Side-chain changes in a nanobody modelled against a bacterial cysteine methyltransferase

The binder covers a patch of helices and loops where leucine side chains lie between an exposed glutamate and an exposed arginine. This surface belongs to a cysteine methyltransferase from the bacterial candidate phyla, and the sequence may represent one domain of the protein. All structures and binding outcomes here come from prediction, and none has been measured.

Target: MKDALARPIVLDLVGQIPKGKVSTYLEVAQAAGAHPRQVGRILHTNTNPERYPCHRVVHADGRTAAGYVFGGPGKQQARLKAEGVTFLGEKVKLRQYLFCFPLEKVKR

Starting nanobody: EVQLLESGGGLVQPGGSLRLSCAASGRLSGLRFMAWFRQAPGKERELVSEIYNDVVTYYADSVKGRFTISRDNSKNTLYLQMNSLKPEDTAVYYCNAIYATSNEYEDYWGQGTLVTVSS

Numbering is sequential along each chain and follows no antibody scheme. In the starting model, binder R32 (CDR1) forms a salt bridge with target E27, and binder E50 (CDR2) forms one with target R95. Binder F33 lies against target L94, R95 and L98. Each step alters the running best, initially the starting nanobody, and is compared with it.

Step 1. After Y52F, the predicted affinity for the target is lower. Binder Y52, in CDR2, hydrogen-bonds to target T24 and E27 and packs against target T24, A60, L94 and L98. Phenylalanine keeps the ring but lacks the hydroxyl, and the variant cannot be placed reliably on the target. The hydroxyl probably helps fix the ring in this partly polar site. The change is dropped.

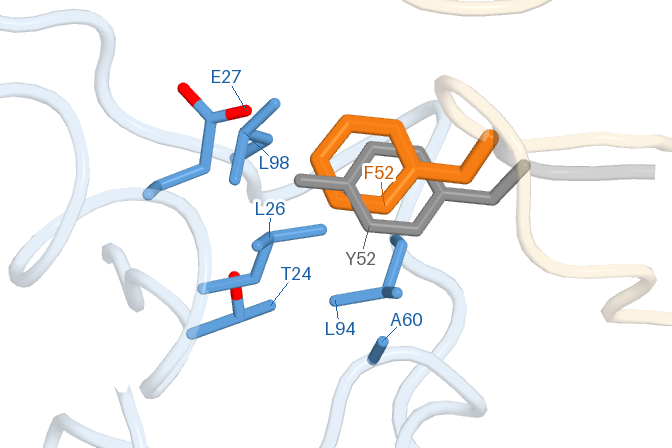
Y52F with target T24, E27, A60, L94 and L98; in close-ups the old side chain is gray, the new one orange and target residues blue. Here and below, any dashes link polar atoms that lie close in one sampled model; the description keeps to bonds found in a majority of the models.

Step 2. With Y52F/V55T, affinity for the target will probably decrease. Binder V55, also in CDR2, rests on target A60 and D61, and threonine offers a similar shape with added polarity. No dependable binding geometry emerges. Since Y52F is unfavorable alone, the effect of V55T remains unknown. Neither change is kept.

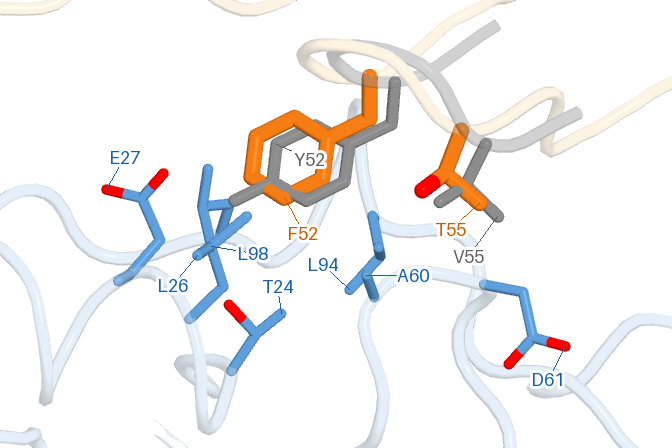
Y52F/V55T with target T24, E27, A60, D61, L94 and L98.

Step 3. Carrying E50L, the binder forms a modelled interaction weaker than that of the running best. Binder E50 both packs against target R95 and pairs with its charge. Leucine cannot form that salt bridge, which plausibly explains the loss, although the model is too uncertain to show new contacts. Glutamate stays.

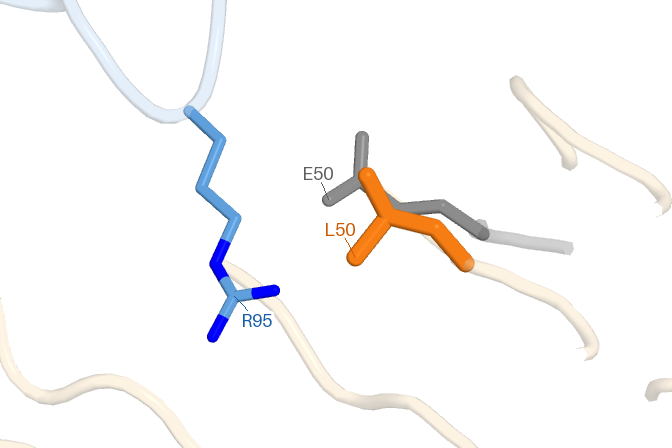
E50L with target R95.

Step 4. After E50I, the computed affinity is lower. Isoleucine branches closer to the backbone than leucine, but it too offers target R95 no counter-charge and leaves the complex poorly defined. The similar result with both shapes suggests that the missing carboxylate is responsible. The change is discarded.

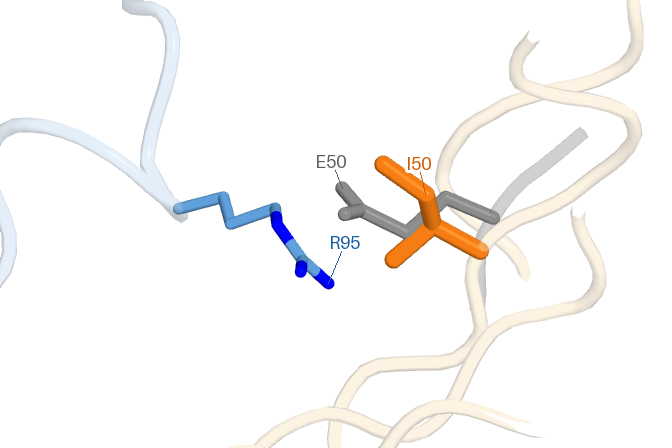
E50I with target R95.

Step 5. With A100V, affinity is expected to increase. Binder A100, in CDR3, only grazes target C100, whereas valine packs against it. The extra methyl groups probably fill space beside the largely nonpolar cysteine. Binder Y105 also gains a hydrogen bond to the backbone of target L98, which may contribute. This variant becomes the running best.

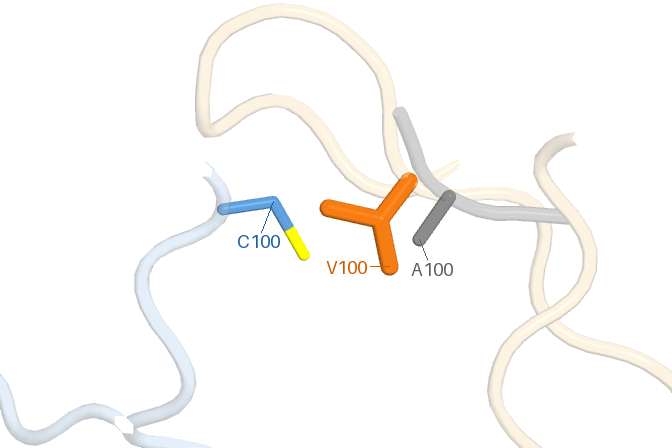
Binder A100V with target C100.

Step 6. Carrying E50L/Y105S, the binder is predicted to interact far more weakly than the running best. Leucine again removes the charge partner of target R95, and serine replaces the CDR3 tyrosine that reaches the backbone of target L98. The binder has no well-supported position on the target. The drop exceeds that for E50L alone, hinting that the short serine adds a cost, but Y105S is not tested separately. Both changes are discarded.

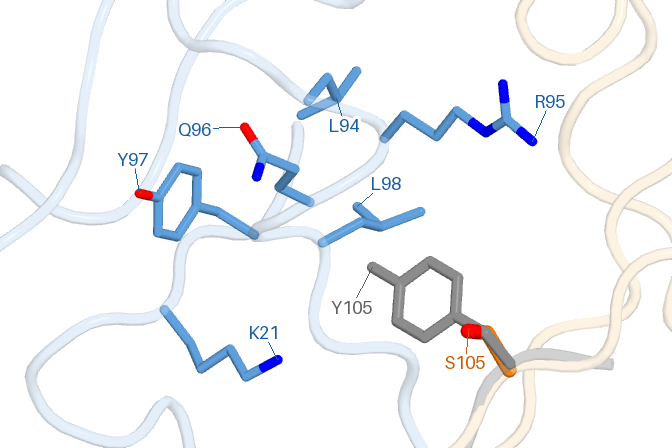
Y105S with target L94, R95, Q96, Y97 and L98.

Step 7. After N53R, the predicted affinity is higher. In the running best, binder N53 (CDR2) makes only marginal contact with target L26 and E27. Arginine packs against target L26, forms a salt bridge with E27 and hydrogen-bonds to Q30. Its long hydrocarbon stem and charged tip both suit this helix, though this comparison cannot show which matters more. The change joins A100V in the running best.

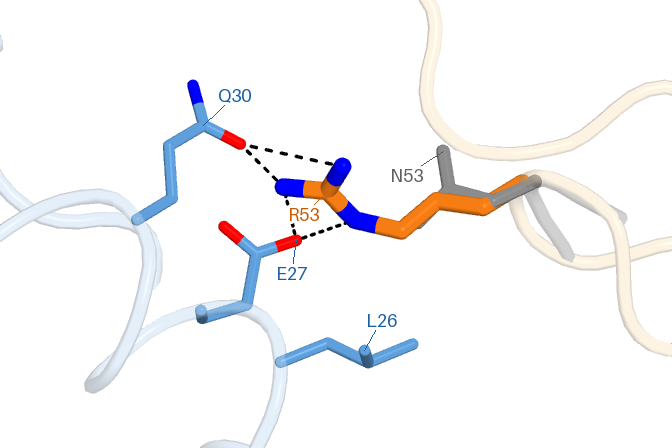
N53R with target L26, E27 and Q30.

Step 8. With S102Y, affinity will probably stay about where it is. Binder S102, in CDR3, brushes target F99, C100 and P102, while tyrosine packs against target F99, F101 and P102. An aromatic ring suits such neighbors, yet the added contact brings no evident gain, for reasons the model does not reveal. Serine is retained.

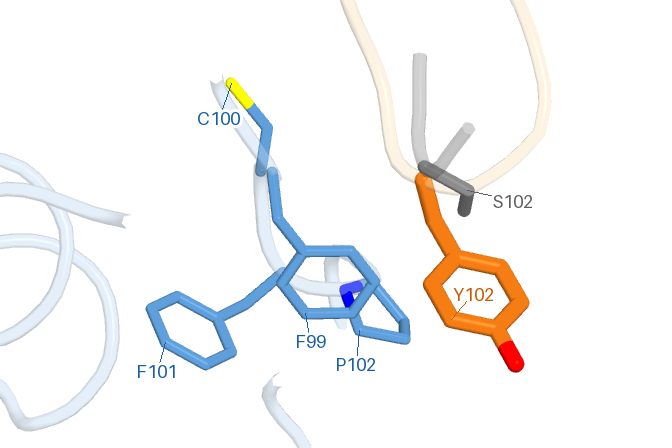
Binder S102Y with target F99, C100, F101 and P102.

Step 9. Carrying R32K, the binder forms a computed interaction weaker than that of the running best. Lysine preserves the salt bridge to target E27 and the packing against target L98 and C100, but loses arginine's packing against E27. Charge alone therefore seems insufficient, and the broad, flat guanidinium group may fit this site better. Arginine stays.

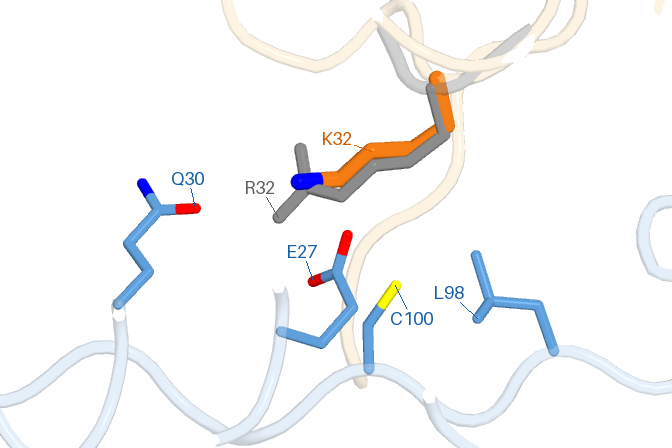
R32K with target E27, Q30, L98 and C100.

Step 10. After Y52L/V55L, the predicted affinity is much lower. Binder position 52 loses both its ring and the hydroxyl that bonds to target T24 and E27, while position 55 grows bulkier beside target A60 and D61. The complex cannot be modelled with confidence. The result agrees with a need for tyrosine at 52, although V55L may share the cost. Neither change is kept.

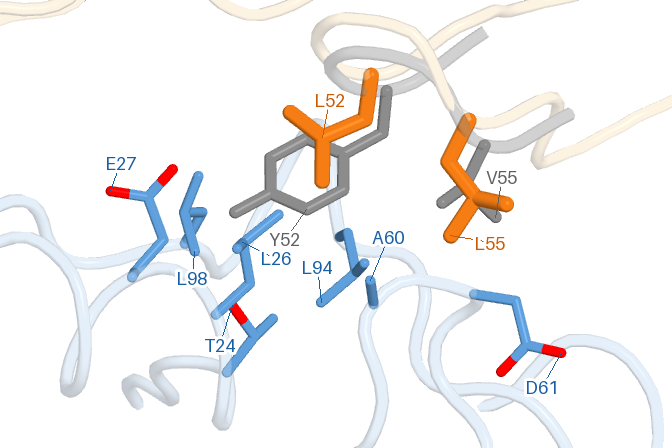
Y52L/V55L with target T24, E27, A60, D61, L94 and L98.

Step 11. With V100W/Y105R, affinity is expected to increase. Binder W100 packs against target C100, as valine does, with a larger nonpolar face. Binder Y105 packs against target R95 and bonds to the backbone of target L98; arginine instead bonds to the backbone of target R95, despite bringing two positive side chains close together. The gain cannot be assigned to either change alone. Both enter the running best.

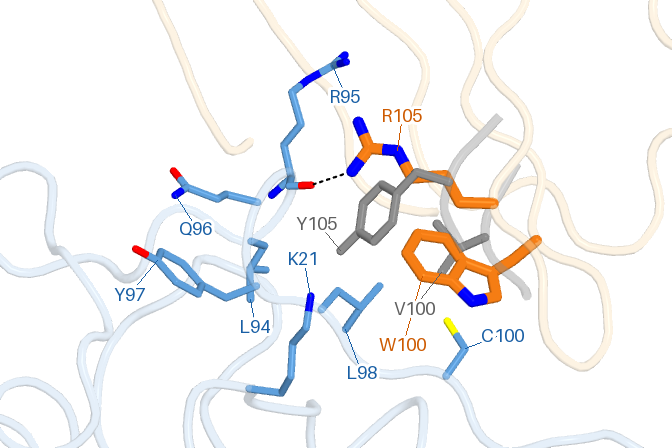
Binder V100W/Y105R with target R95, L98 and C100.

Step 12. Carrying R105D, the binder forms a modelled interaction far weaker than that of the running best. Aspartate might seem a natural partner for target R95, but it holds no consistent contact with the target, and arginine's backbone hydrogen bond disappears. Reach and the ability to donate a hydrogen bond probably count for more here than opposite charge. Arginine is retained.

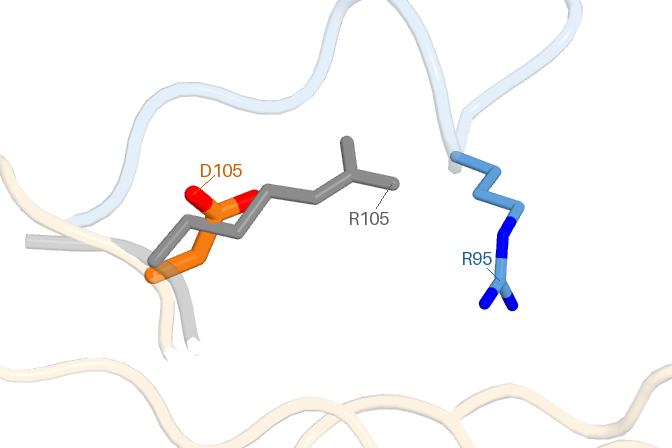
R105D with target R95.

Step 13. After I98M, the predicted affinity is about the same. Binder I98, in CDR3, packs against target R95, and methionine does likewise. Either nonpolar side chain appears adequate for this contact, so the running best is unchanged.

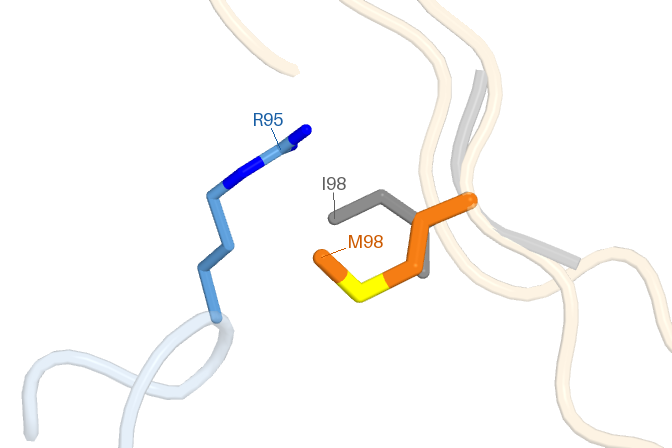
Binder I98M with target R95.

Step 14. With S102A, affinity will probably change little. Binder S102 now only skims target L103, and alanine makes no lasting contact. Together with the tyrosine result, this suggests that the position contributes little. The change is not adopted.

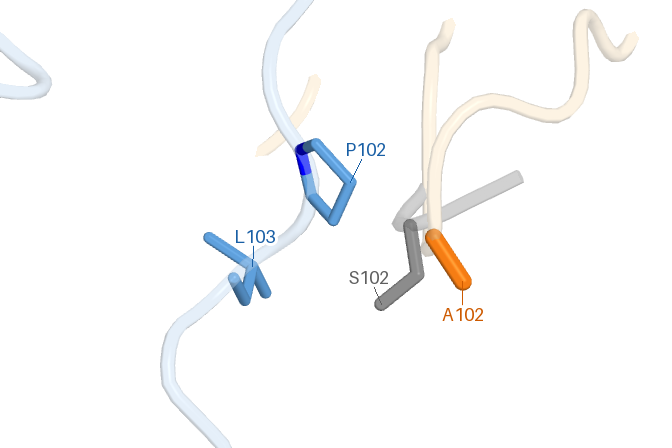
Binder S102A with target P102 and L103.

Step 15. Carrying T57I/S102A, the binder roughly matches the running best in predicted strength. Binder T57, in CDR2, lightly touches target A60 and D61; isoleucine does the same and also grazes target K91. Binder A102 again stays clear of the target, and binder V55 loses its packing against target D61. These small shifts appear to matter little, and neither change is kept.

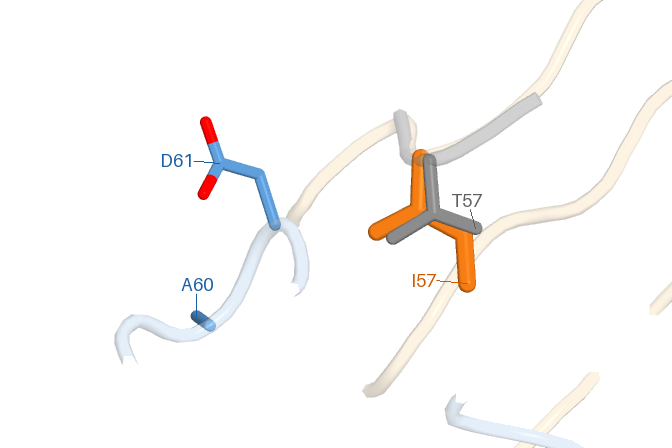
T57I with target A60 and D61.

Step 16. After I98M/S102A, the computed affinity is essentially unchanged. Binder M98 now meets target R95 only lightly, and A102 gives up serine's faint contact with target L103. Two changes that are neutral separately remain so together, and the running best stands.

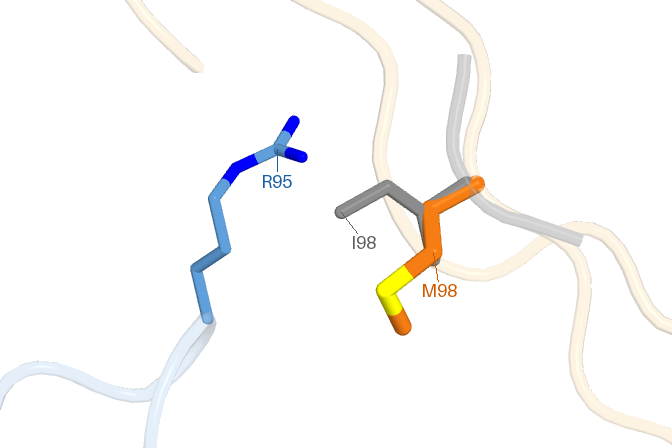
Binder I98M with target R95.

Step 17. With T57I/I98M, affinity is expected to hold roughly steady. Binder I57 packs against target D61 more closely than threonine does, but contact with target R95 thins at binder position 98, and framework residue F37 no longer packs against it. These effects may offset one another or may each be minor. Neither change is carried forward.

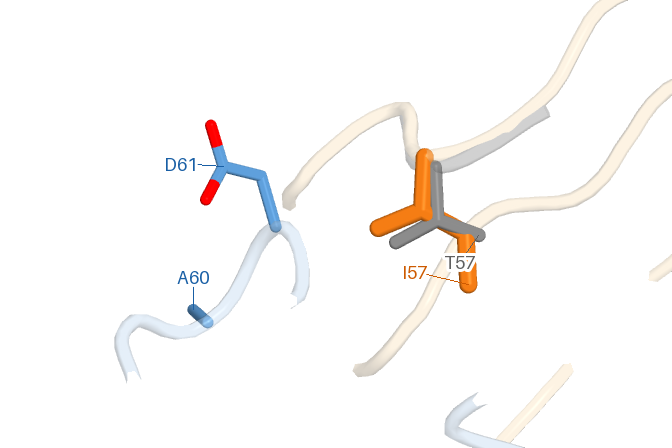
T57I with target A60 and D61.

Step 18. Carrying R53L, the binder forms a modelled interaction about equal to that of the running best. Leucine keeps the packing against target L26 but gives up the salt bridge to E27 and the hydrogen bond to Q30. The gain in step 7 may therefore owe more to covering L26 than to charge, or leucine's greater hydrophobicity may make up for the lost bonds. Arginine remains.

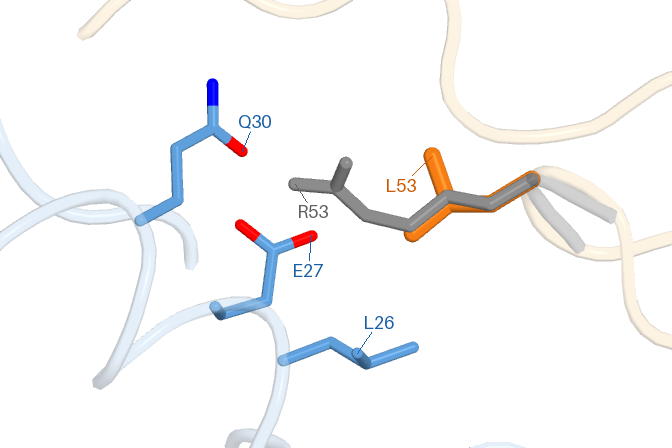
R53L with target L26, E27 and Q30.

The best design overall is that of step 11, which differs from the start by N53R/A100W/Y105R. Its predicted binding is far better than that of the starting nanobody, and its interface is modelled with moderate confidence.

Final nanobody: EVQLLESGGGLVQPGGSLRLSCAASGRLSGLRFMAWFRQAPGKERELVSEIYRDVVTYYADSVKGRFTISRDNSKNTLYLQMNSLKPEDTAVYYCNAIYWTSNEREDYWGQGTLVTVSS

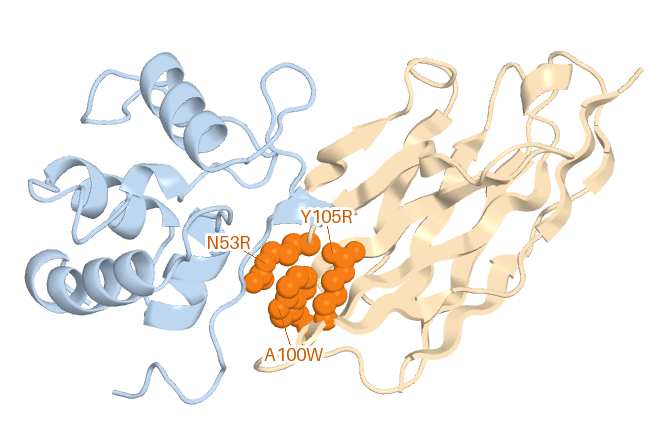
The whole final complex, with the target pale blue, the binder pale orange and the side chains that differ from the start as orange spheres.

The predictions favor a binder that engages both target E27 and target R95. Around E27, they favor tyrosine at binder position 52, with its hydroxyl bonded to target T24 and E27 and its ring on the nonpolar patch, and arginine at binder position 32. At R95, they favor glutamate at binder position 50. Binder F33, F37 and N96 also contact R95 but are never varied.

Beside these anchors, the predictions favor a side chain at binder position 53 that covers target L26, whether arginine or leucine, and a nonpolar residue larger than alanine at binder position 100, against target C100. Binder position 105 appears to need a long hydrogen-bond donor that reaches the target backbone; arginine there, together with tryptophan at 100, is the best combination tried. Binder positions 57, 98 and 102 tolerate the changes tested without predicted gain. The changes to avoid in the binder are loss of the hydroxyl at 52, aliphatic residues at 50, lysine at 32, and aspartate or possibly serine at 105.